# Reshaping a nanobody against a bacterial antibiotic biosynthesis monooxygenase

Target monooxygenase: MIQVIASISYDSSKSDELREILNWIVPLVHAEAGCRKYLPTVDCPMGLAIQETDSRVFTMVEEWEDEASLQAHLAAPHMDEFRERVQGIVTGVTVKVLKDF

Starting nanobody: EVQLVESGGGLVQPGGSLRLSCTASGMISDIISMGWYRQAPGNQRELAATIYGNGNTLYADSVKGRFTISRDKNTVYLQMNSLKPEDTAVYYCHLLIWKPKVGFKSYWGQGTQVTVSS

Predicted starting complex, target first:
């Protein structure tokens, strides 16, 4: 089981456009073999002193059955289309690929 | 602009070997992975093997122990030993790169036919 945390920086003035693109891509990713979770999230500010927040970042929370399923996702044609659609909206991505301790 | 040139496919008898190669040309930046996917007629394209920038490898269960992936700079190789009829497919080279200001990019070769038949 592979967990993925992707921190995705974006132009917040275009958040409605981004939401439409996410509404389109999320069902396609859910249909991929081995996809257990693919959830776009935003900060839930609780006021915790140690909580990191950034209103210019949304977080993709993902779960994949194995490394092969994640690699197939990275190579999927609809992910190439997603990248094209978010040009000019997404400004940066960092990723953690995680397994059980 | 990135282009992938594949070679090494062909017809071989069961138990035989083939070596595929794929060279990436153009402006290549941070390589995330290079690898091989295969597609038999009527099936979806599936991962066969991939090698990551740090040298780690990932194999489909169906090819483990028989296929070996390796990389020298922008060229990836797939040594396919003990070939079986079920390995018959078009093999596609895949390159995944990250460009800091452009983002995540995927490139595919045109494919090379591997046929395992007696």
């Amino acid at each position: 089981m592979i967990q993925v945390i992707a921190s995705i920086s974006y132009d917040s003035s275009k958040s409605d456009e981004l939401r439409e693109i996410l509404n389109w891509i999320v069902p396609l990713v859910h249909a991929e073999a081995g996809c257990r979770k693919y959830l776009p999230t935003v900060d839930c500010p609780m006021g915790l002193a140690i909580q990191e927040t950034d209103s210019r970042v949304f977080t993709m929370v993902e779960e994949w059955e194995d490394e092969a399923s994640l690699q197939a996702h990275l190579a999927a044609p609809h992910m190439d289309e997603f990248r094209e659609r978010v040009q000019g909206i997404v400004t940066g991505v960092t990723v953690k690929v995680l397994k059980d301790f | 602009e990135v282009q992938l040139v594949e070679s090494g496919g062909g017809l071989v008898q069961p138990g035989g070997s083939l070596r595929l190669s794929c060279t990436a040309s153009g402006m290549i930046s941070d390589i995330i992975s290079m690898g091989w996917y295969r597609q038999a007629p009527g099936n979806q394209r599936e991962l066969a093997a991939t090698i990551y920038g740090n040298g780690n490898t990932l194999y489909a269960d169906s090819v483990k122990g028989r296929f070996t992936i390796s990389r020298d700079k922008n060229t990836v190789y797939l040594q396919m030993n003990s070939l079986k009829p079920e390995d018959t497919a078009v093999y596609y080279c895949h390159l995944l790169i990250w460009k800091p200001k452009v983002g995540f990019k995927s490139y595919w070769g045109q494919g090379t036919q591997v046929t395992v038949s007696s």

The target site combines a helical surface (E67, A68, Q71, L74, A75, D80, R83) with a neighbouring strand (T91 to V95). Every structure and binding effect here is predicted by computation, not measured. Numbering is sequential along each chain, with no antibody scheme, and all mutations are in the binder.

## 1. Positions 58 and 104

Problem: What follows from L to A at position 58 and F to A at position 104?

Solution: The modelled interface deteriorates sharply, and no reliable pose emerges. In the starting design, L58 in CDR2 rests against target E67, and F104 in CDR3 against target L74 and R83. Alanine is probably too short to replace this packing.

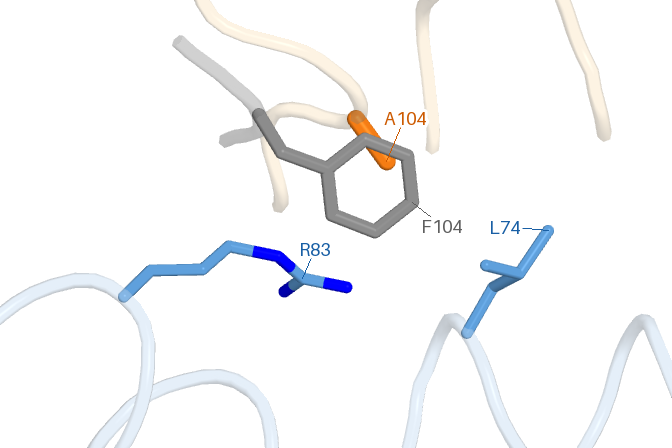
F to A at position 104 beside target L74 and R83, with the old side chain gray, the new one orange and target residues blue. Here and below, any dashes link polar atoms that lie close in one sampled model; only those that persist from model to model count as bonds in the text.

## 2. Positions 97 and 98

Problem: How does CDR3 take I to T at position 97 and W to F at position 98?

Solution: The modelled interface improves, and both mutations are carried forward. Position 97 makes no lasting contact either way. W98 meets target V93, whereas F98 also reaches V95, so the smaller ring may fit these valines better. Binder P100 gains a backbone hydrogen bond with target V93, and binder L58 spreads onto target A68 and Q71, though binder S33 loses its hydrogen bond to Q71.

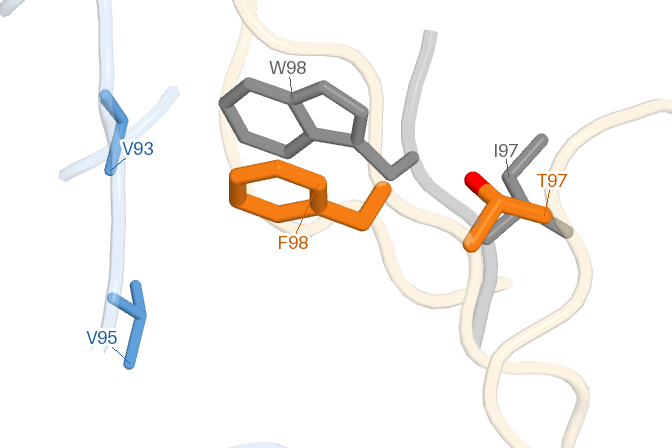
W to F at position 98 and I to T at position 97, with target V93 and V95.

## 3. Positions 33, 98, 103 and 104

Problem: What about S to G at position 33, F to Y at 98, G to T at 103 and F to W at 104?

Solution: By the model, this variant is much less likely to bind. T103 reaches target V93 and W104 retains target L74, but Y98 leaves the valines and binder P100 loses its backbone bond. Tyrosine's hydroxyl may suit that nonpolar patch poorly.

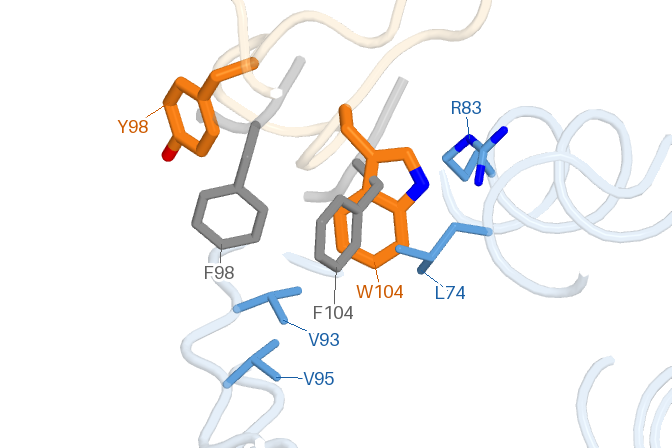
F to W at position 104 and F to Y at position 98, with target L74, R83, V93 and V95.

## 4. Positions 58, 94, 100 and 103

Problem: What comes of L to K at position 58, H to T at 94, P to F at 100 and G to L at 103?

Solution: The modelled interface deteriorates badly, leaving no dependable pose. Lysine puts a charge where leucine covers target A68, and threonine may fall short of target A75, which binder H94 touches.

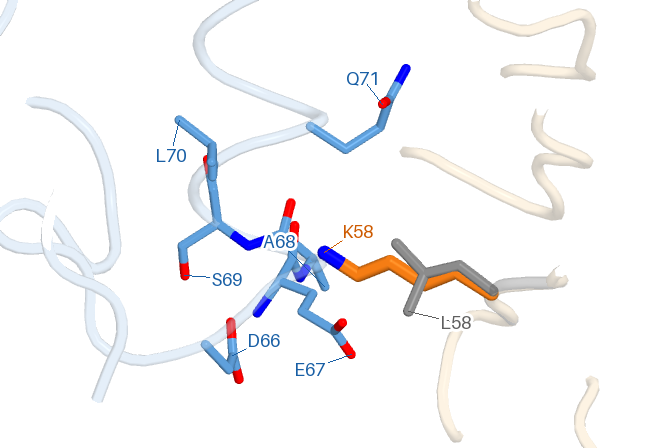
L to K at position 58, overlaid on the earlier pose near target E67, A68 and Q71.

## 5. Positions 50, 52, 98 and 104

Problem: Suppose T to A at position 50, Y to F at 52, F to S at 98 and F to Y at 104?

Solution: Binding becomes far less likely by the model, which cannot place the variant confidently. Phenylalanine lacks the hydroxyl with which Y52 in CDR2 can bond to target Q71, and serine offers little to target V93 and V95. Either loss could matter.

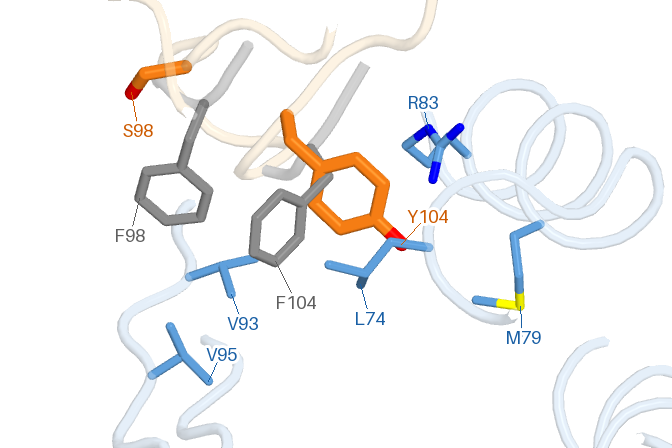
F to Y at position 104 and F to S at position 98, with target L74, R83, V93 and V95.

## 6. Positions 33, 52, 94 and 106

Problem: How do S to P at position 33, Y to L at 52, H to P at 94 and S to D at 106 fare?

Solution: The modelled interface deteriorates greatly, with no trustworthy pose. Leucine cannot repeat the Y52 hydrogen bond to target Q71. Binder S106 bonds to target D80, which would probably repel aspartate, and the prolines may distort the binder's strands.

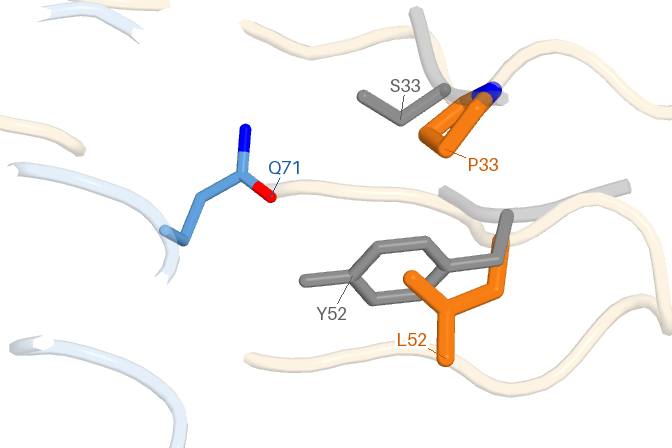
Y to L at position 52 and S to P at position 33, overlaid on the earlier pose near target Q71.

## 7. Positions 52, 58, 98 and 105

Problem: What happens with Y to K at position 52, L to R at 58, F to P at 98 and K to G at 105?

Solution: The variant is far less likely to bind, by the model, and its placement is uncertain. Positive charges might seem to suit nearby target E67, but they replace side chains packed against target Q71. The ring covering the target valines also disappears.

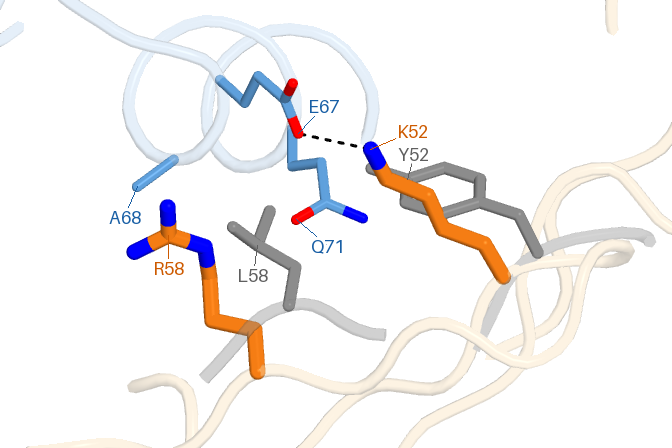
L to R at position 58 and Y to K at position 52, with target E67, A68 and Q71.

## 8. Positions 94, 98, 100 and 106

Problem: How does CDR3 respond to H to Y at position 94, F to Q at 98, P to F at 100 and S to Y at 106?

Solution: A steep deterioration of the modelled interface follows, without a convincing pose. The tyrosines may crowd target A75 and D80, while polar glutamine is an unlikely partner for target V93 and V95.

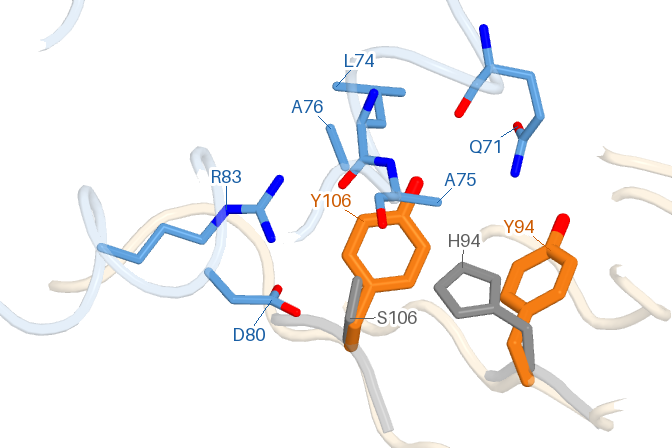
S to Y at position 106 and H to Y at position 94, overlaid on the earlier pose near target A75 and D80.

## 9. Positions 33 and 100

Problem: What do S to A at position 33 and P to K at position 100 do?

Solution: The modelled interface holds about level, and neither mutation is kept. S33 in CDR1 only grazes target Q71, so alanine gives up little. K100 preserves the bond to target V93, plausibly because it runs between backbones.

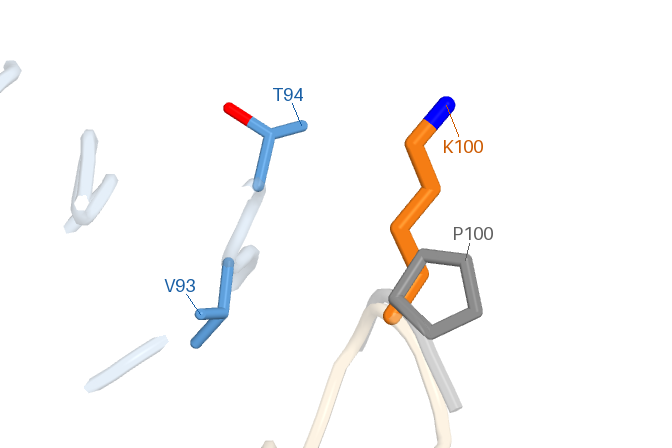
P to K at position 100, with target V93 and T94.

## 10. Positions 29, 100, 101 and 105

Problem: And S to F at position 29, P to K at 100, K to S at 101 and K to L at 105?

Solution: By the model, the variant is more likely to bind, and it becomes the best design so far. Position 29 stays off the target, and K100 keeps the backbone bond. Position 101 still brushes target V90 to G92, and 105 target R83. Removing a lysine near that arginine might ease repulsion, but the contacts do not explain the gain.

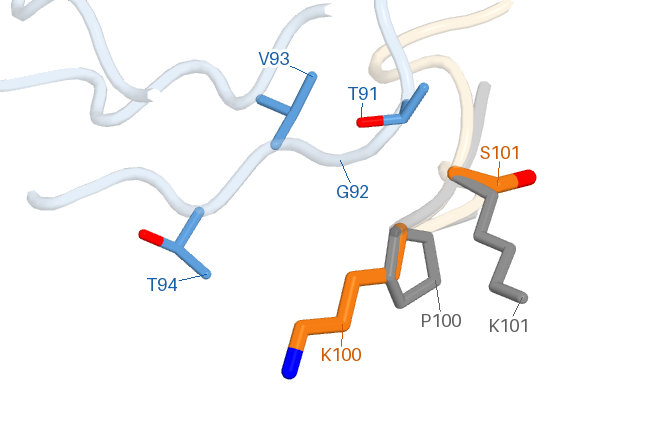
P to K at position 100 and K to S at position 101, with target T91 to T94.

## 11. Positions 58, 96, 100 and 101

Problem: What results from L to V at position 58, L to V at 96, K to F at 100 and S to Q at 101?

Solution: The modelled interface deteriorates severely, and no pose is reliable. Valine is nonpolar but shorter than leucine, so it may not reach target E67, A68 and Q71 from position 58, or target L74 from 96.

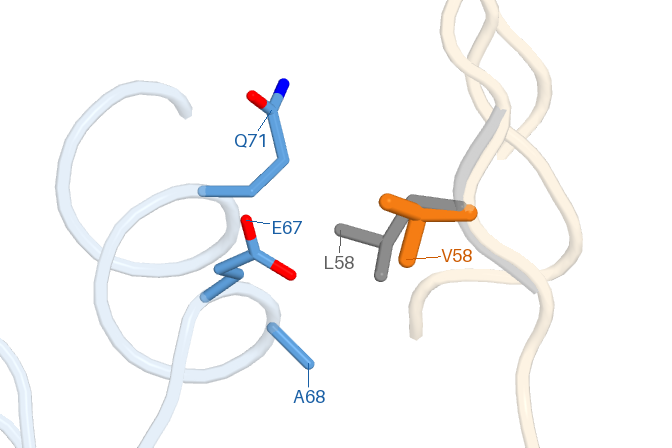
L to V at position 58, overlaid on the earlier pose near target E67, A68 and Q71.

## 12. Positions 50, 100, 101 and 104

Problem: What is the effect of T to V at position 50, K to E at 100, S to L at 101 and F to E at 104?

Solution: The model finds binding much less likely. V50 still meets target Q71, E104 forms a salt bridge with target R83, and binder S106 and W108 gain hydrogen bonds to target D80. These apparently cannot offset losing the ring against target L74 and the backbone bond from position 100 to target V93.

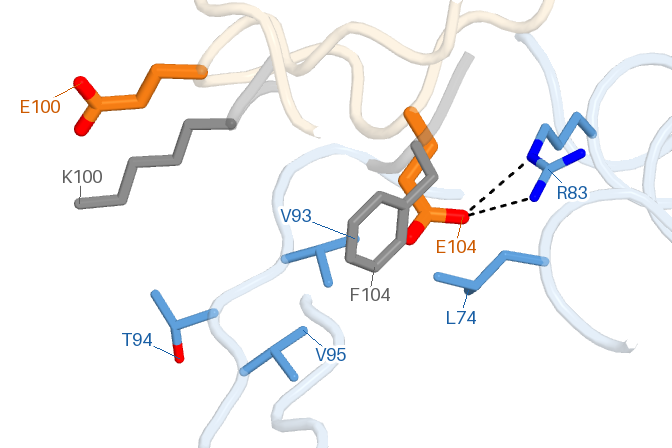
F to E at position 104 and K to E at position 100, with target L74, R83 and V93.

## 13. Positions 50, 58, 96 and 104

Problem: How about T to N at position 50, L to K at 58, L to R at 96 and F to K at 104?

Solution: The modelled interface deteriorates markedly, and the pose is left unresolved. Charges replace the nonpolar side chains on target L74, where burying them is probably costly, and K104 may also be repelled by target R83.

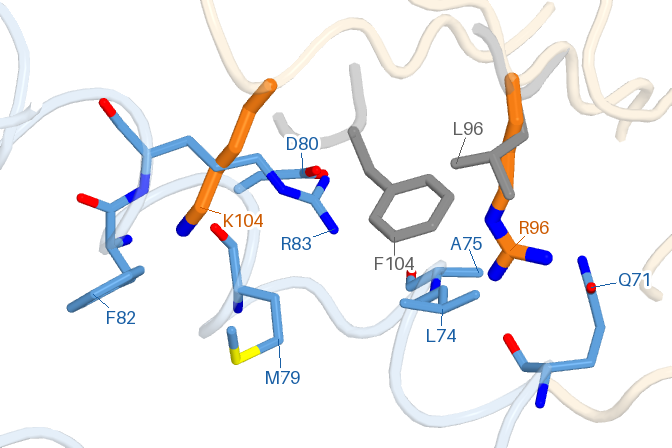
F to K at position 104 and L to R at position 96, overlaid on the earlier pose near target L74, D80 and R83.

## 14. Positions 96, 98, 103 and 104

Problem: What follows in CDR3 from L to I at position 96, F to W at 98, G to P at 103 and F to Y at 104?

Solution: This variant is much less likely to bind, by the model. I96 and Y104 retain target L74, and P103 reaches target V90. However, W98 slips off the target valines and binder K100 loses its backbone bond, suggesting that the loop no longer follows the target strand.

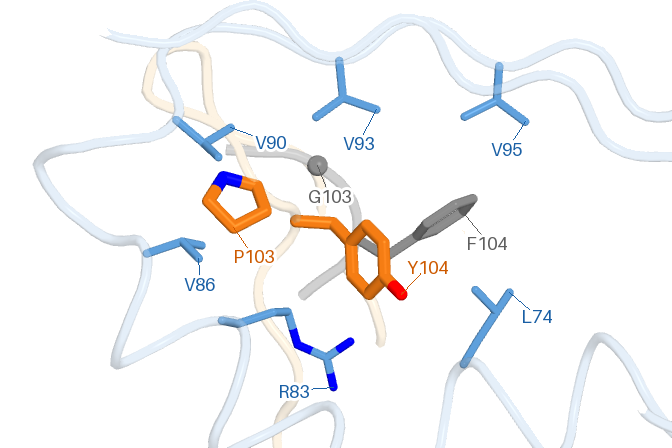
F to Y at position 104 and G to P at position 103, with target L74, R83 and V90.

## 15. Positions 32 and 99

Problem: What do I to V at position 32 and K to R at position 99 bring?

Solution: The modelled interface is essentially unchanged, so the best design so far stands. Both mutations conserve side-chain character, in CDR1 and CDR3 respectively, and neither position holds a target contact.

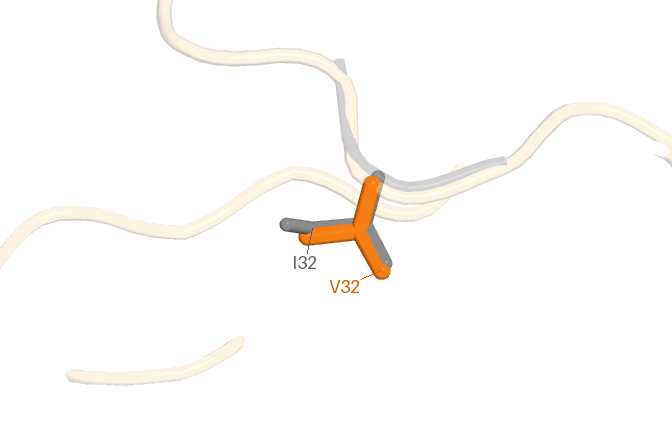
I to V at position 32, with no target residue close enough to draw.

## 16. Positions 58 and 104

Problem: How do L to I at position 58 and F to Y at position 104 compare?

Solution: The modelled interface deteriorates sharply. Y104 keeps target L74 and the backbone bond to target R83, and adds target V95. I58 keeps target E67 and A68 but loses Q71. Leucine's shape may matter here, although the added hydroxyl at 104 could also be responsible.

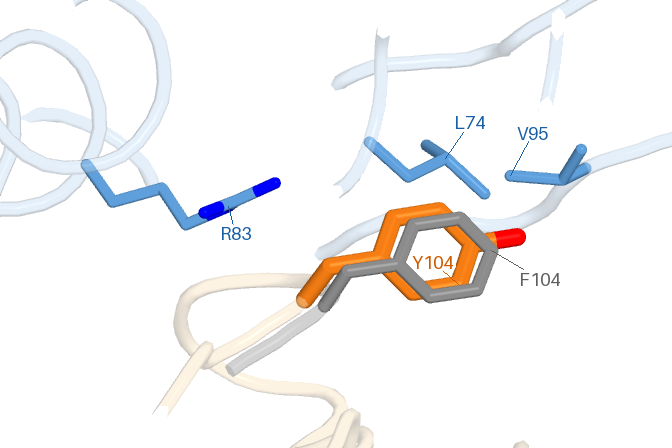
F to Y at position 104, with target L74, R83 and V95.

## 17. Positions 30, 31, 32 and 50

Problem: What comes of D to G at position 30, I to L at 31, I to V at 32 and T to I at 50?

Solution: The modelled interface improves, and all four mutations are kept. The CDR1 positions make no lasting target contact before or after. In CDR2, I50 lies against target Q71 as threonine does, perhaps covering it more fully, but its contribution is not isolated.

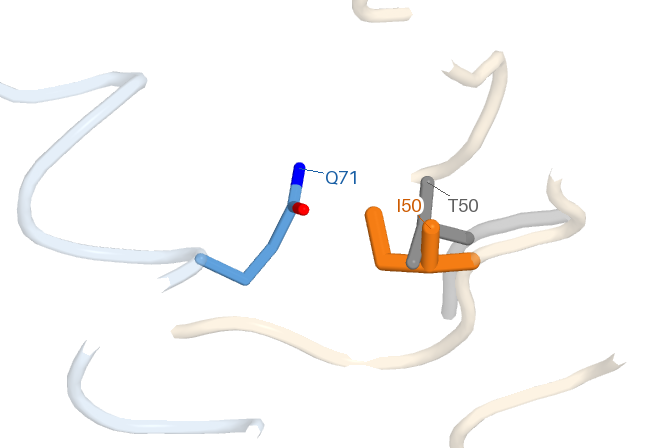
T to I at position 50, with target Q71.

## What the predictions favor

The best design overall is variant 17, which also carries the mutations of variants 2 and 10. By the model, it is far more likely to bind than the start, and its interface is predicted confidently.

Final nanobody: EVQLVESGGGLVQPGGSLRLSCTASGMIFGLVSMGWYRQAPGNQRELAAIIYGNGNTLYADSVKGRFTISRDKNTVYLQMNSLKPEDTAVYYCHLLTFKKSVGFLSYWGQGTQVTVSS

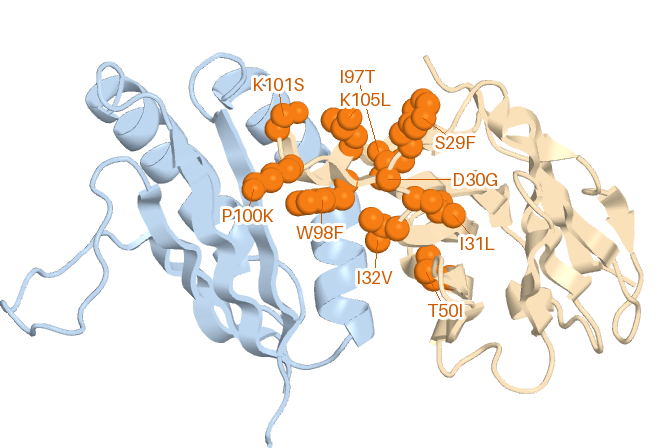
The final complex, with the target pale blue, the binder pale orange and side chains that differ from the start as orange spheres.

The predictions favor surrounding target Q71 with hydrogen-bonding side chains (binder S33 and Y52) and aliphatic ones (L47, I50 and L58), though S33 appears replaceable. Binder Y37, H94 and W108 supply rings against target A75. Target L74, V93 and V95 call for nonpolar cover from binder L96, F98 and F104. Backbone hydrogen bonds from binder K100 to target V93, and from F104 to target R83, complete the fit.

Because mutations come in groups, individual blame is uncertain. Still, the predictions argue against shortening or charging positions 58, 96 and 104, placing polar residues at 98, removing the hydroxyl at 52, or pulling CDR3 off the target strand. Even similar replacements for L58 and F104 appear only in variants predicted to be much worse.